The target is an anti-sigma factor antagonist from an unclassified Streptomyces, possibly one domain of it.

Target sequence: MSSNVAQENVTDGPDGLVAVTTVTGDLDAGTAPAVYRRALQAISRSPLLVLDLAGTTFCDSSGFNALLRLRRRAEESGGHVALAGPPAQVTRLLTLTGGNVIFPVYSDVAEARAGLLSRAGT

Starting binder sequence: SILIKLLKKLKKALEKLAKISKSDNVEALALFVRAFLKKDPDGSISKEFRDIFESQYENFKKDMAEDGEDENKEVKEAIELMEKVIEVFKEDD

Predicted structure:
């Protein structure tokens, strides 16, 4: 039940701030609004967002809609959203909805962070 | 097939609606229908696909009503098409 938000504001160079929002438990109609609002605050500080889904137990269509909203907001600011460590149920939802084409998916936060920085730095 | 024809009509309706609506549920539903149409199904519909579609349908209706769009012509057309798709699901049971 811990939330790890790590950021570093780099004033020079190609490396930028990558925000991380951690999801634990269900991502559904009851929890998606709070996750969305927290992640939206993170996007306001950095349009490069990692959603750490390793602790997610279930995701439904409300959760998926929240991911799409976050993606749109990040892209409006010139950034991207990457997904880290989605468990099997979430991975299947992404496959069925086509989300696995829309979102870059990585095995963990470290790889997602590196992937977002590579896309932004070149 | 009748399902493929319905889904193609639904995709076009959602794409048209997406141009005039900023609703996340329109985008979500359009993406979902597009993903299904890109699959190469063997003619049966998985229970998981049906459950997701029906959940998306209920969320779409709820959000359109909350946004005051439930009398919009494009929204009504999309709802009608989704209901026809759900009827096809029942015939495949």
């Amino acid at each position: 039940m811990s939330s790890n938000v790590a950021q570093e504001n780099v004033t020079d160079g190609p490396d930028g701030l990558v925000a991380v929002t951690t999801v634990t438990g269900d991502l559904d109609a009851g929890t998606a609004p709070a996750v969305y609002r927290r992640a939206l605050q993170a996007i306001s500080r950095s349009p490069l967002l990692v959603l750490d889904l390793a602790g997610t137990t279930f995701c439904d269509s409300s959760g998926f809609n929240a991911l799409l909203r976050l993606r749109r907001r990040a892209e409006e600011s010139g950034g991207h959203v990457a997904l880290a460590g989605p468990p099997a149920q979430v991975t299947r939802l992404l496959t069925l909805t086509g989300g696995n084409v829309i979102f870059p998916v990585y095995s963990d936060v470290a790889e997602a962070r590196a992937g977002l920085l590579s896309r932004a730095g070149t | 097939s009748i399902l493929i024809k319905l889904l193609k009509k639904l995709k076009k309706a959602l794409e048209k609606l997406a141009k005039i609506s900023k609703s996340d549920n329109v985008e979500a539903l359009a993406l979902f229908v597009r993903a299904f149409l890109k699959k190469d199904p063997d003619g049966s519909i998985s229970k998981e696909f049906r459950d997701i579609f029906e959940s998306q349908y209920e969320n779409f209706k709820k959000d359109m009503a909350e946004d005051g769009e439930d009398e919009n012509k494009e929204v009504k057309e999309a709802i009608e098409l989704m209901e026809k798709v759900i009827e096809v699901f029942k015939e495949d049971d």

All structures and binding effects described here are computed predictions, not laboratory measurements.

Should K22->E + A35->I go into the affinity-maturation round? Optional; predicted binding seems unaffected. This candidate reverses a charge in a binder loop and enlarges a side chain in helix 2. Neither version docks convincingly, so there are no reliable contacts to compare. The starting design remains the reference, the best design so far.

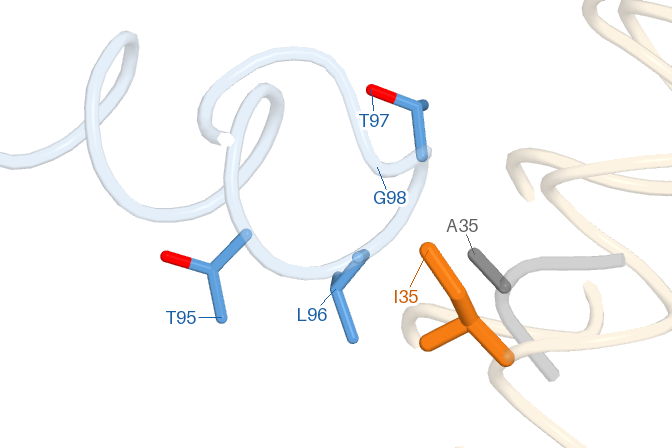
A35->I near target T95, L96, T97 and G98, with the old side chain gray, the new one orange and target residues blue. Only one of the repeated predictions is pictured each time, with dashes for its possible hydrogen bonds; the description keeps to bonds found in a majority of the models.

Could you assess whether E74->D makes a better or a worse binder? Neither; it is predicted to stay comparable. The substitution shortens an acidic side chain in binder helix 4, and the aspartate has no consistent contact with the target. The reference keeps E74.

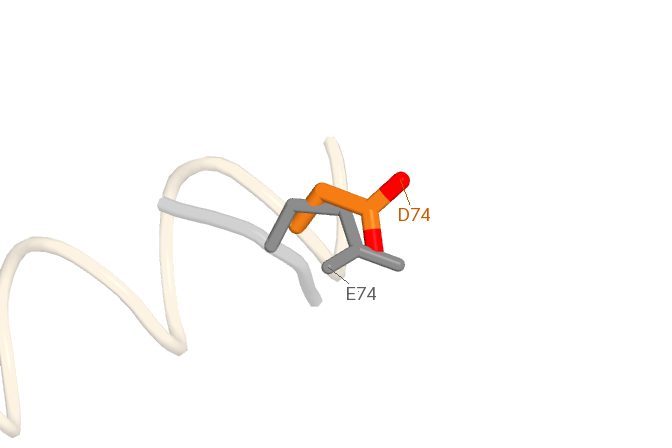
E74->D, with no target residue near enough to draw.

What's the verdict on E48->T? Unfavourable, with weaker predicted binding. Binder helix 3 loses a negative charge and gains a branched side chain less suited to helices. Either might matter, but docking is uncertain before and after, so contacts cannot settle it. E48 stays.

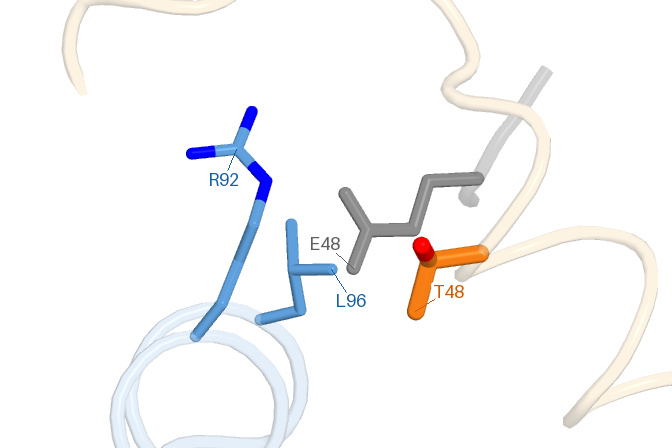
E48->T beside target R92 and L96.

Would the N25->R variant be expected to bind less well than the reference? Yes, less well. A long, positive side chain replaces a compact, neutral one in binder helix 2. Neither design has a trustworthy placement on the target, so crowding or charge repulsion is only a guess. The candidate is dropped.

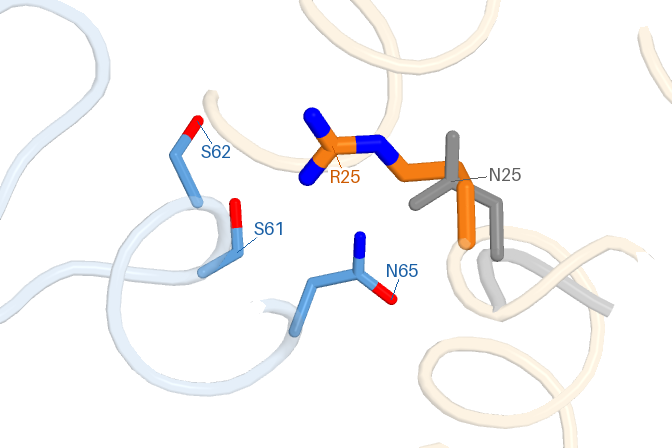
N25->R near target S61, S62 and N65.

Should L31->F + S55->P be carried forward? No; the pair seems to undermine binding in the prediction. It puts an aromatic ring in binder helix 2 and a proline, which can disrupt helices, in helix 3. Docking remains uncertain, and neither substitution can be blamed individually.

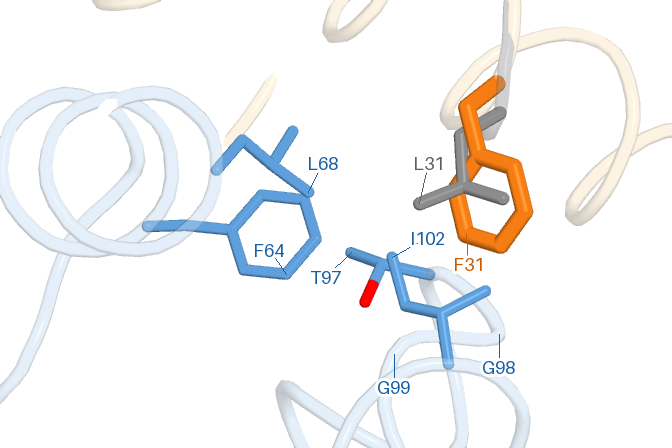
L31->F among target F64, L68, T97, G98 and I102.

Does E87->A turn this into a better or a worse binder? Neither; modelled binding is about the same. The alanine, in binder helix 4, makes no lasting contact with the target, which may explain why removing the charge matters so little. The reference is unchanged.

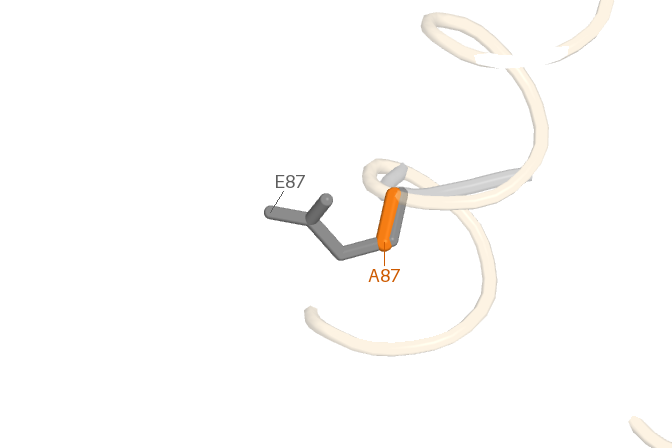
E87->A, with the old binder laid onto the new pose and no target residue within drawing range.

What's the verdict on S23->A? Favourable: predicted binding improves. The binder's loop loses a hydroxyl, and the previously uncertain docking gives way to a defined pose in which A23 just grazes target R72. So light a touch hardly explains the gain; a change in the loop's preferred shape might. This candidate becomes the reference.

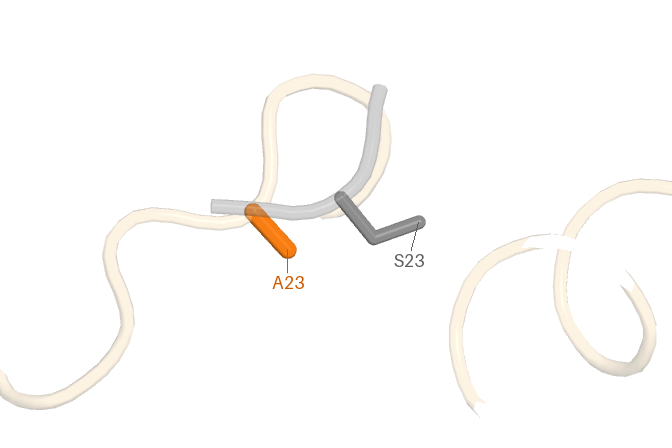
S23->A, with no target residue close enough to show.

Would the L31->D + I52->L variant be predicted to bind less well than the reference? Yes, much less well. In the reference, binder L31 rests against target G98 and I102, while I52 in helix 3 nestles against target L93, L96 and T97. The candidate no longer docks convincingly. Placing a charge against a nonpolar patch is a plausible cause, but the two substitutions are not separated here. Both are discarded.

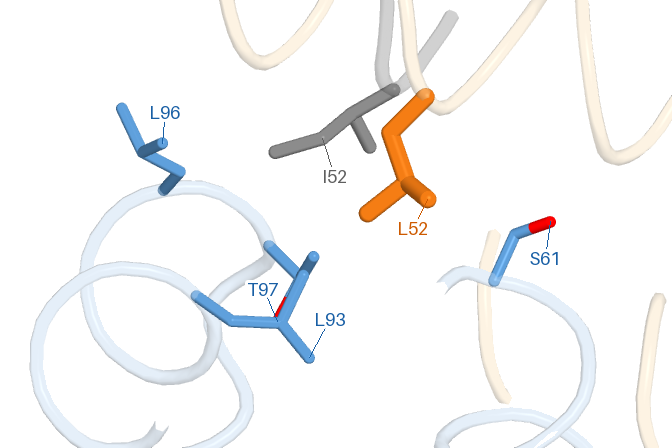
I52->L beside target S61, L93, L96 and T97.

Should L31->I go into the next round? No; it is predicted to weaken binding. Binder L31's fit against target G98 and I102 gives way to uncertain docking. Isoleucine is just as large and greasy but branches nearer the backbone, so shape appears to matter here.

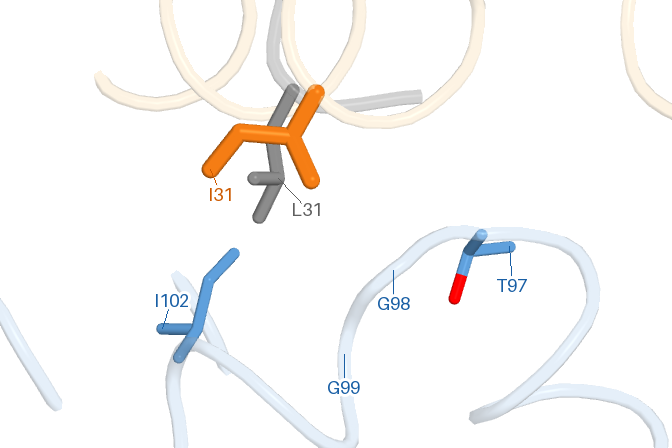
L31->I near target T97, G98, G99 and I102.

Could you judge whether L31->N gives a better or a worse binder? A much worse one, according to the prediction. Asparagine branches like leucine but brings a polar amide to target G98 and I102, and the well-defined pose disappears. Taken together, the substitutions at binder position 31 suggest that it needs both leucine's shape and its hydrophobicity. L31 stays.

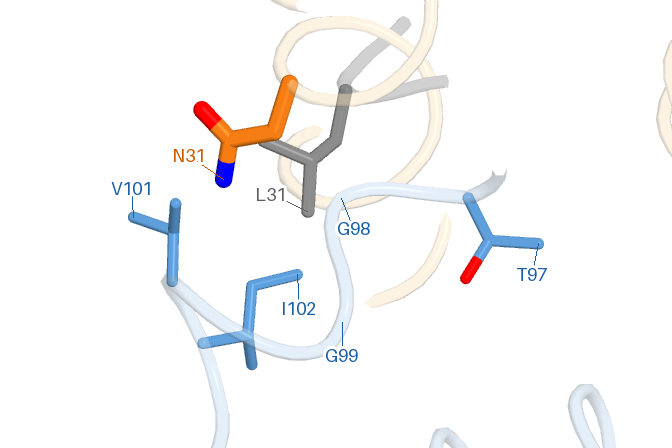
L31->N near target T97, G98, V101 and I102.

What's the verdict on N25->S? Strongly favourable: computed binding improves greatly. Binder N25 has no consistent target contact, whereas the serine brushes target N65, and nearby binder E27 now lies against target L68. A smaller side chain may let helix 2 settle more snugly, which would also fit the earlier setback with bulky arginine. This is the new reference.

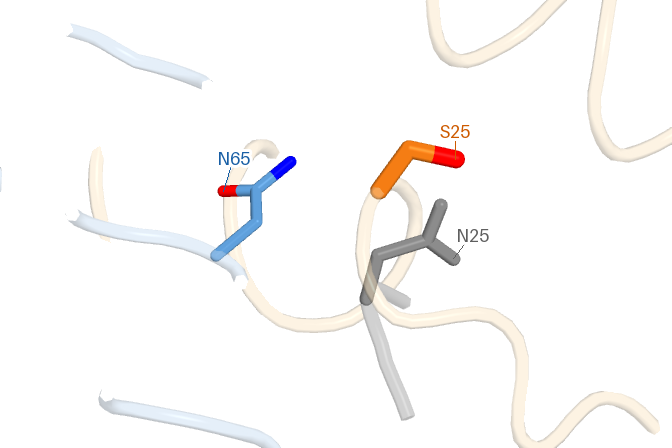
N25->S beside target N65.

Would the D24->P variant be expected to bind less well than the reference? No, it is predicted to bind better. Binder D24 leans on target R69 and forms salt bridges with R69 and R72. Proline gives up those bridges but sits against target N65 and R69. Binder K22 also gains contact with target R72, and binder A28 with target F64. Proline is often comfortable at the start of a helix, and it may steady helix 2 enough to outweigh the lost charge pairing. The reference now includes P24.

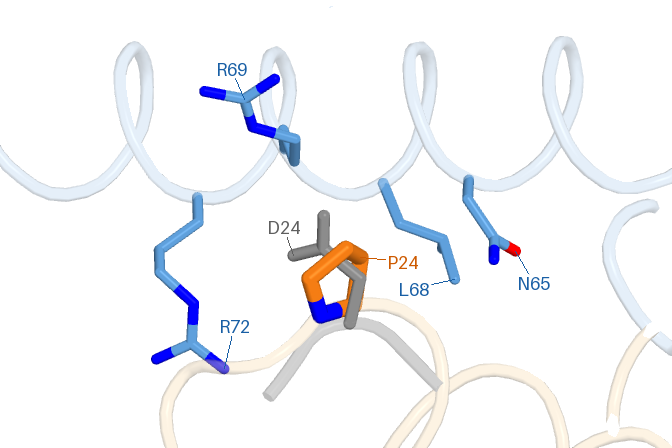
D24->P among target N65, L68, R69 and R72.

Should Q56->Y go forward for affinity maturation? No; it seems to undermine predicted binding severely. Q56, in binder helix 3, touches target S61 and hydrogen-bonds to target N65. Tyrosine keeps the first contact but loses the hydrogen bond. Binder S55 gains a hydrogen bond to target S61, while binder K22 leaves target R72. The rigid ring probably suits this polar spot less well than glutamine's flexible amide.

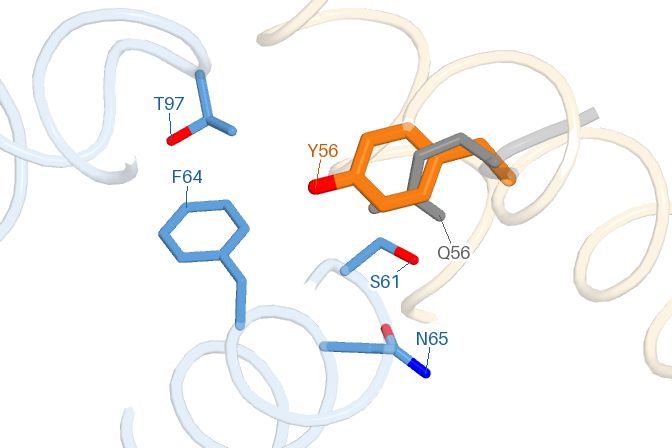
Q56->Y among target S61, F64, N65 and T97.

Does F49->H + N59->L make a better or a worse binder? A better binder, by prediction. Both positions lie in binder helix 3. F49 has no dependable target contact, but H49 meets target L96. N59 only skims target S61, S62 and N65, whereas L59 presses against S61, to which binder S55 now hydrogen-bonds. In exchange, binder F32 loses contact with target L96 and T97, and binder E48 stops packing against target R92. Helix 3 may be better seated, though neither substitution can take the credit alone. Both enter the reference.

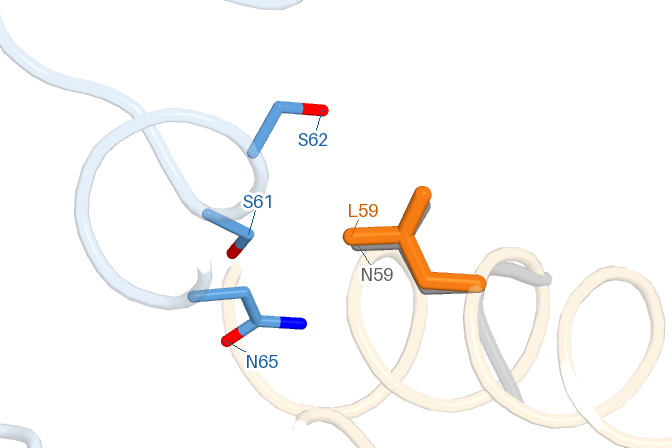
N59->L near target S61, S62 and N65.

What's the verdict on I52->V? Neutral; predicted binding is essentially unchanged. Binder I52 reaches target L93, L96 and T97, while the shorter valine reaches only L96. A branched, nonpolar side chain that keeps this one contact may be enough. The reference retains I52.

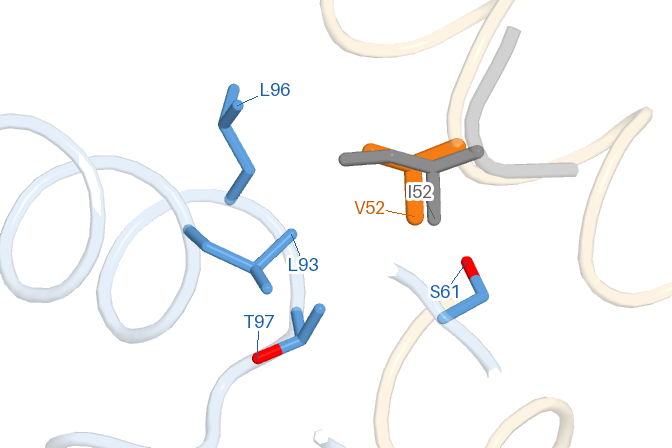
I52->V beside target S61, L93, L96 and T97.

Would the L59->P variant be modelled as binding less well than the reference? Yes, less well. Binder L59 lies against target S61, but proline holds no steady contact, and binder Q56 loses its packing on S61 too. Proline at this point probably distorts helix 3, so the candidate is set aside.

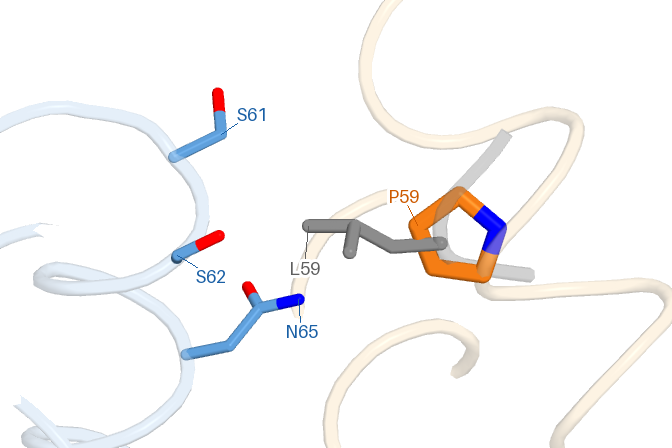
L59->P near target S61, S62 and N65.

Should L59->F join the affinity-maturation round? No; it is expected to weaken binding greatly. The ring contacts target N65 and R69 instead of S61. Binder P24 loses target N65 and picks up R72, while binder K22 and E27 lose their packing on target R72 and L68, respectively. The larger side chain seems to intrude where helix 2 sits. Leucine may offer enough reach without such crowding.

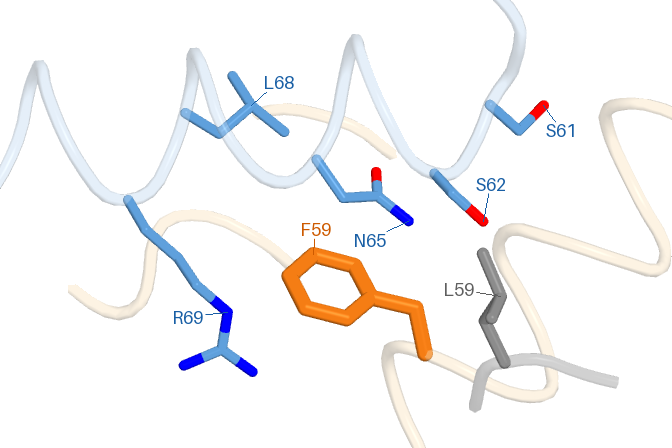
L59->F among target S61, S62, N65, L68 and R69.

Could you assess whether E27->D yields a better or a worse binder? Neither; it stays comparable in the prediction. E27, in binder helix 2, lies along target L68 and forms salt bridges with target R71 and R72. The shorter aspartate keeps only the bridge to R72, which suggests that a negative charge there may suffice. The reference keeps E27.

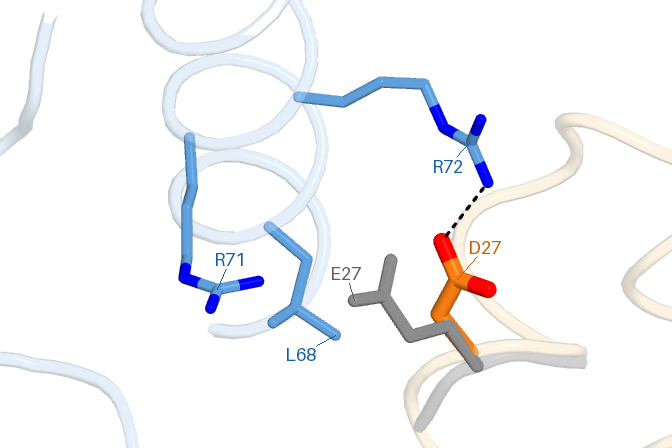
E27->D beside target L68, R71 and R72.

The best design overall carries S23->A + D24->P + N25->S + F49->H + N59->L. It is predicted to bind far better than the starting design, and its modelled interface is well defined.

Final binder sequence: SILIKLLKKLKKALEKLAKISKAPSVEALALFVRAFLKKDPDGSISKEHRDIFESQYELFKKDMAEDGEDENKEVKEAIELMEKVIEVFKEDD

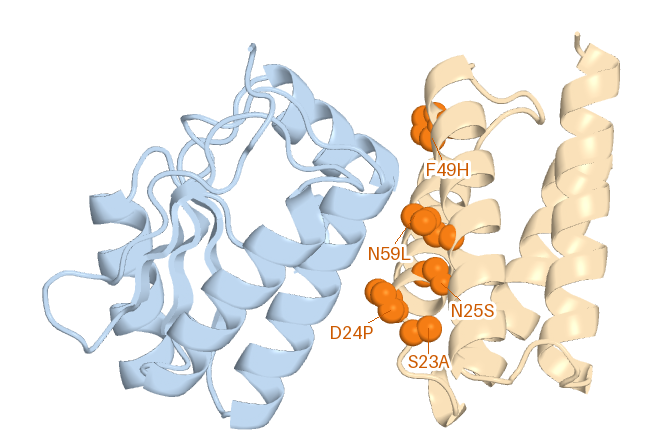
The final complex, with the target pale blue, the binder pale orange and side chains that differ from the start as orange spheres.

For this target, the predictions favour an interface carried by binder helices 2 and 3. Helix 2 does best with leucine at 31, against target F64, G98 and I102, with A28 also meeting F64. Either acidic residue serves at 27, facing the target's arginines. At the start of that helix, the predictions prefer alanine at 23, proline at 24 and a small serine at 25.

In helix 3, they favour isoleucine or valine at 52 against target L96, glutamine at 56 to hydrogen-bond with target N65, and leucine at 59 against target S61. E48 forms a salt bridge with target R92, S55 hydrogen-bonds to target S61, and H49 touches target L96, although H49's own contribution is untested.

The predictions argue against a polar or differently branched side chain at binder position 31, arginine at 25, threonine at 48, tyrosine at 56, and proline or phenylalanine at 59.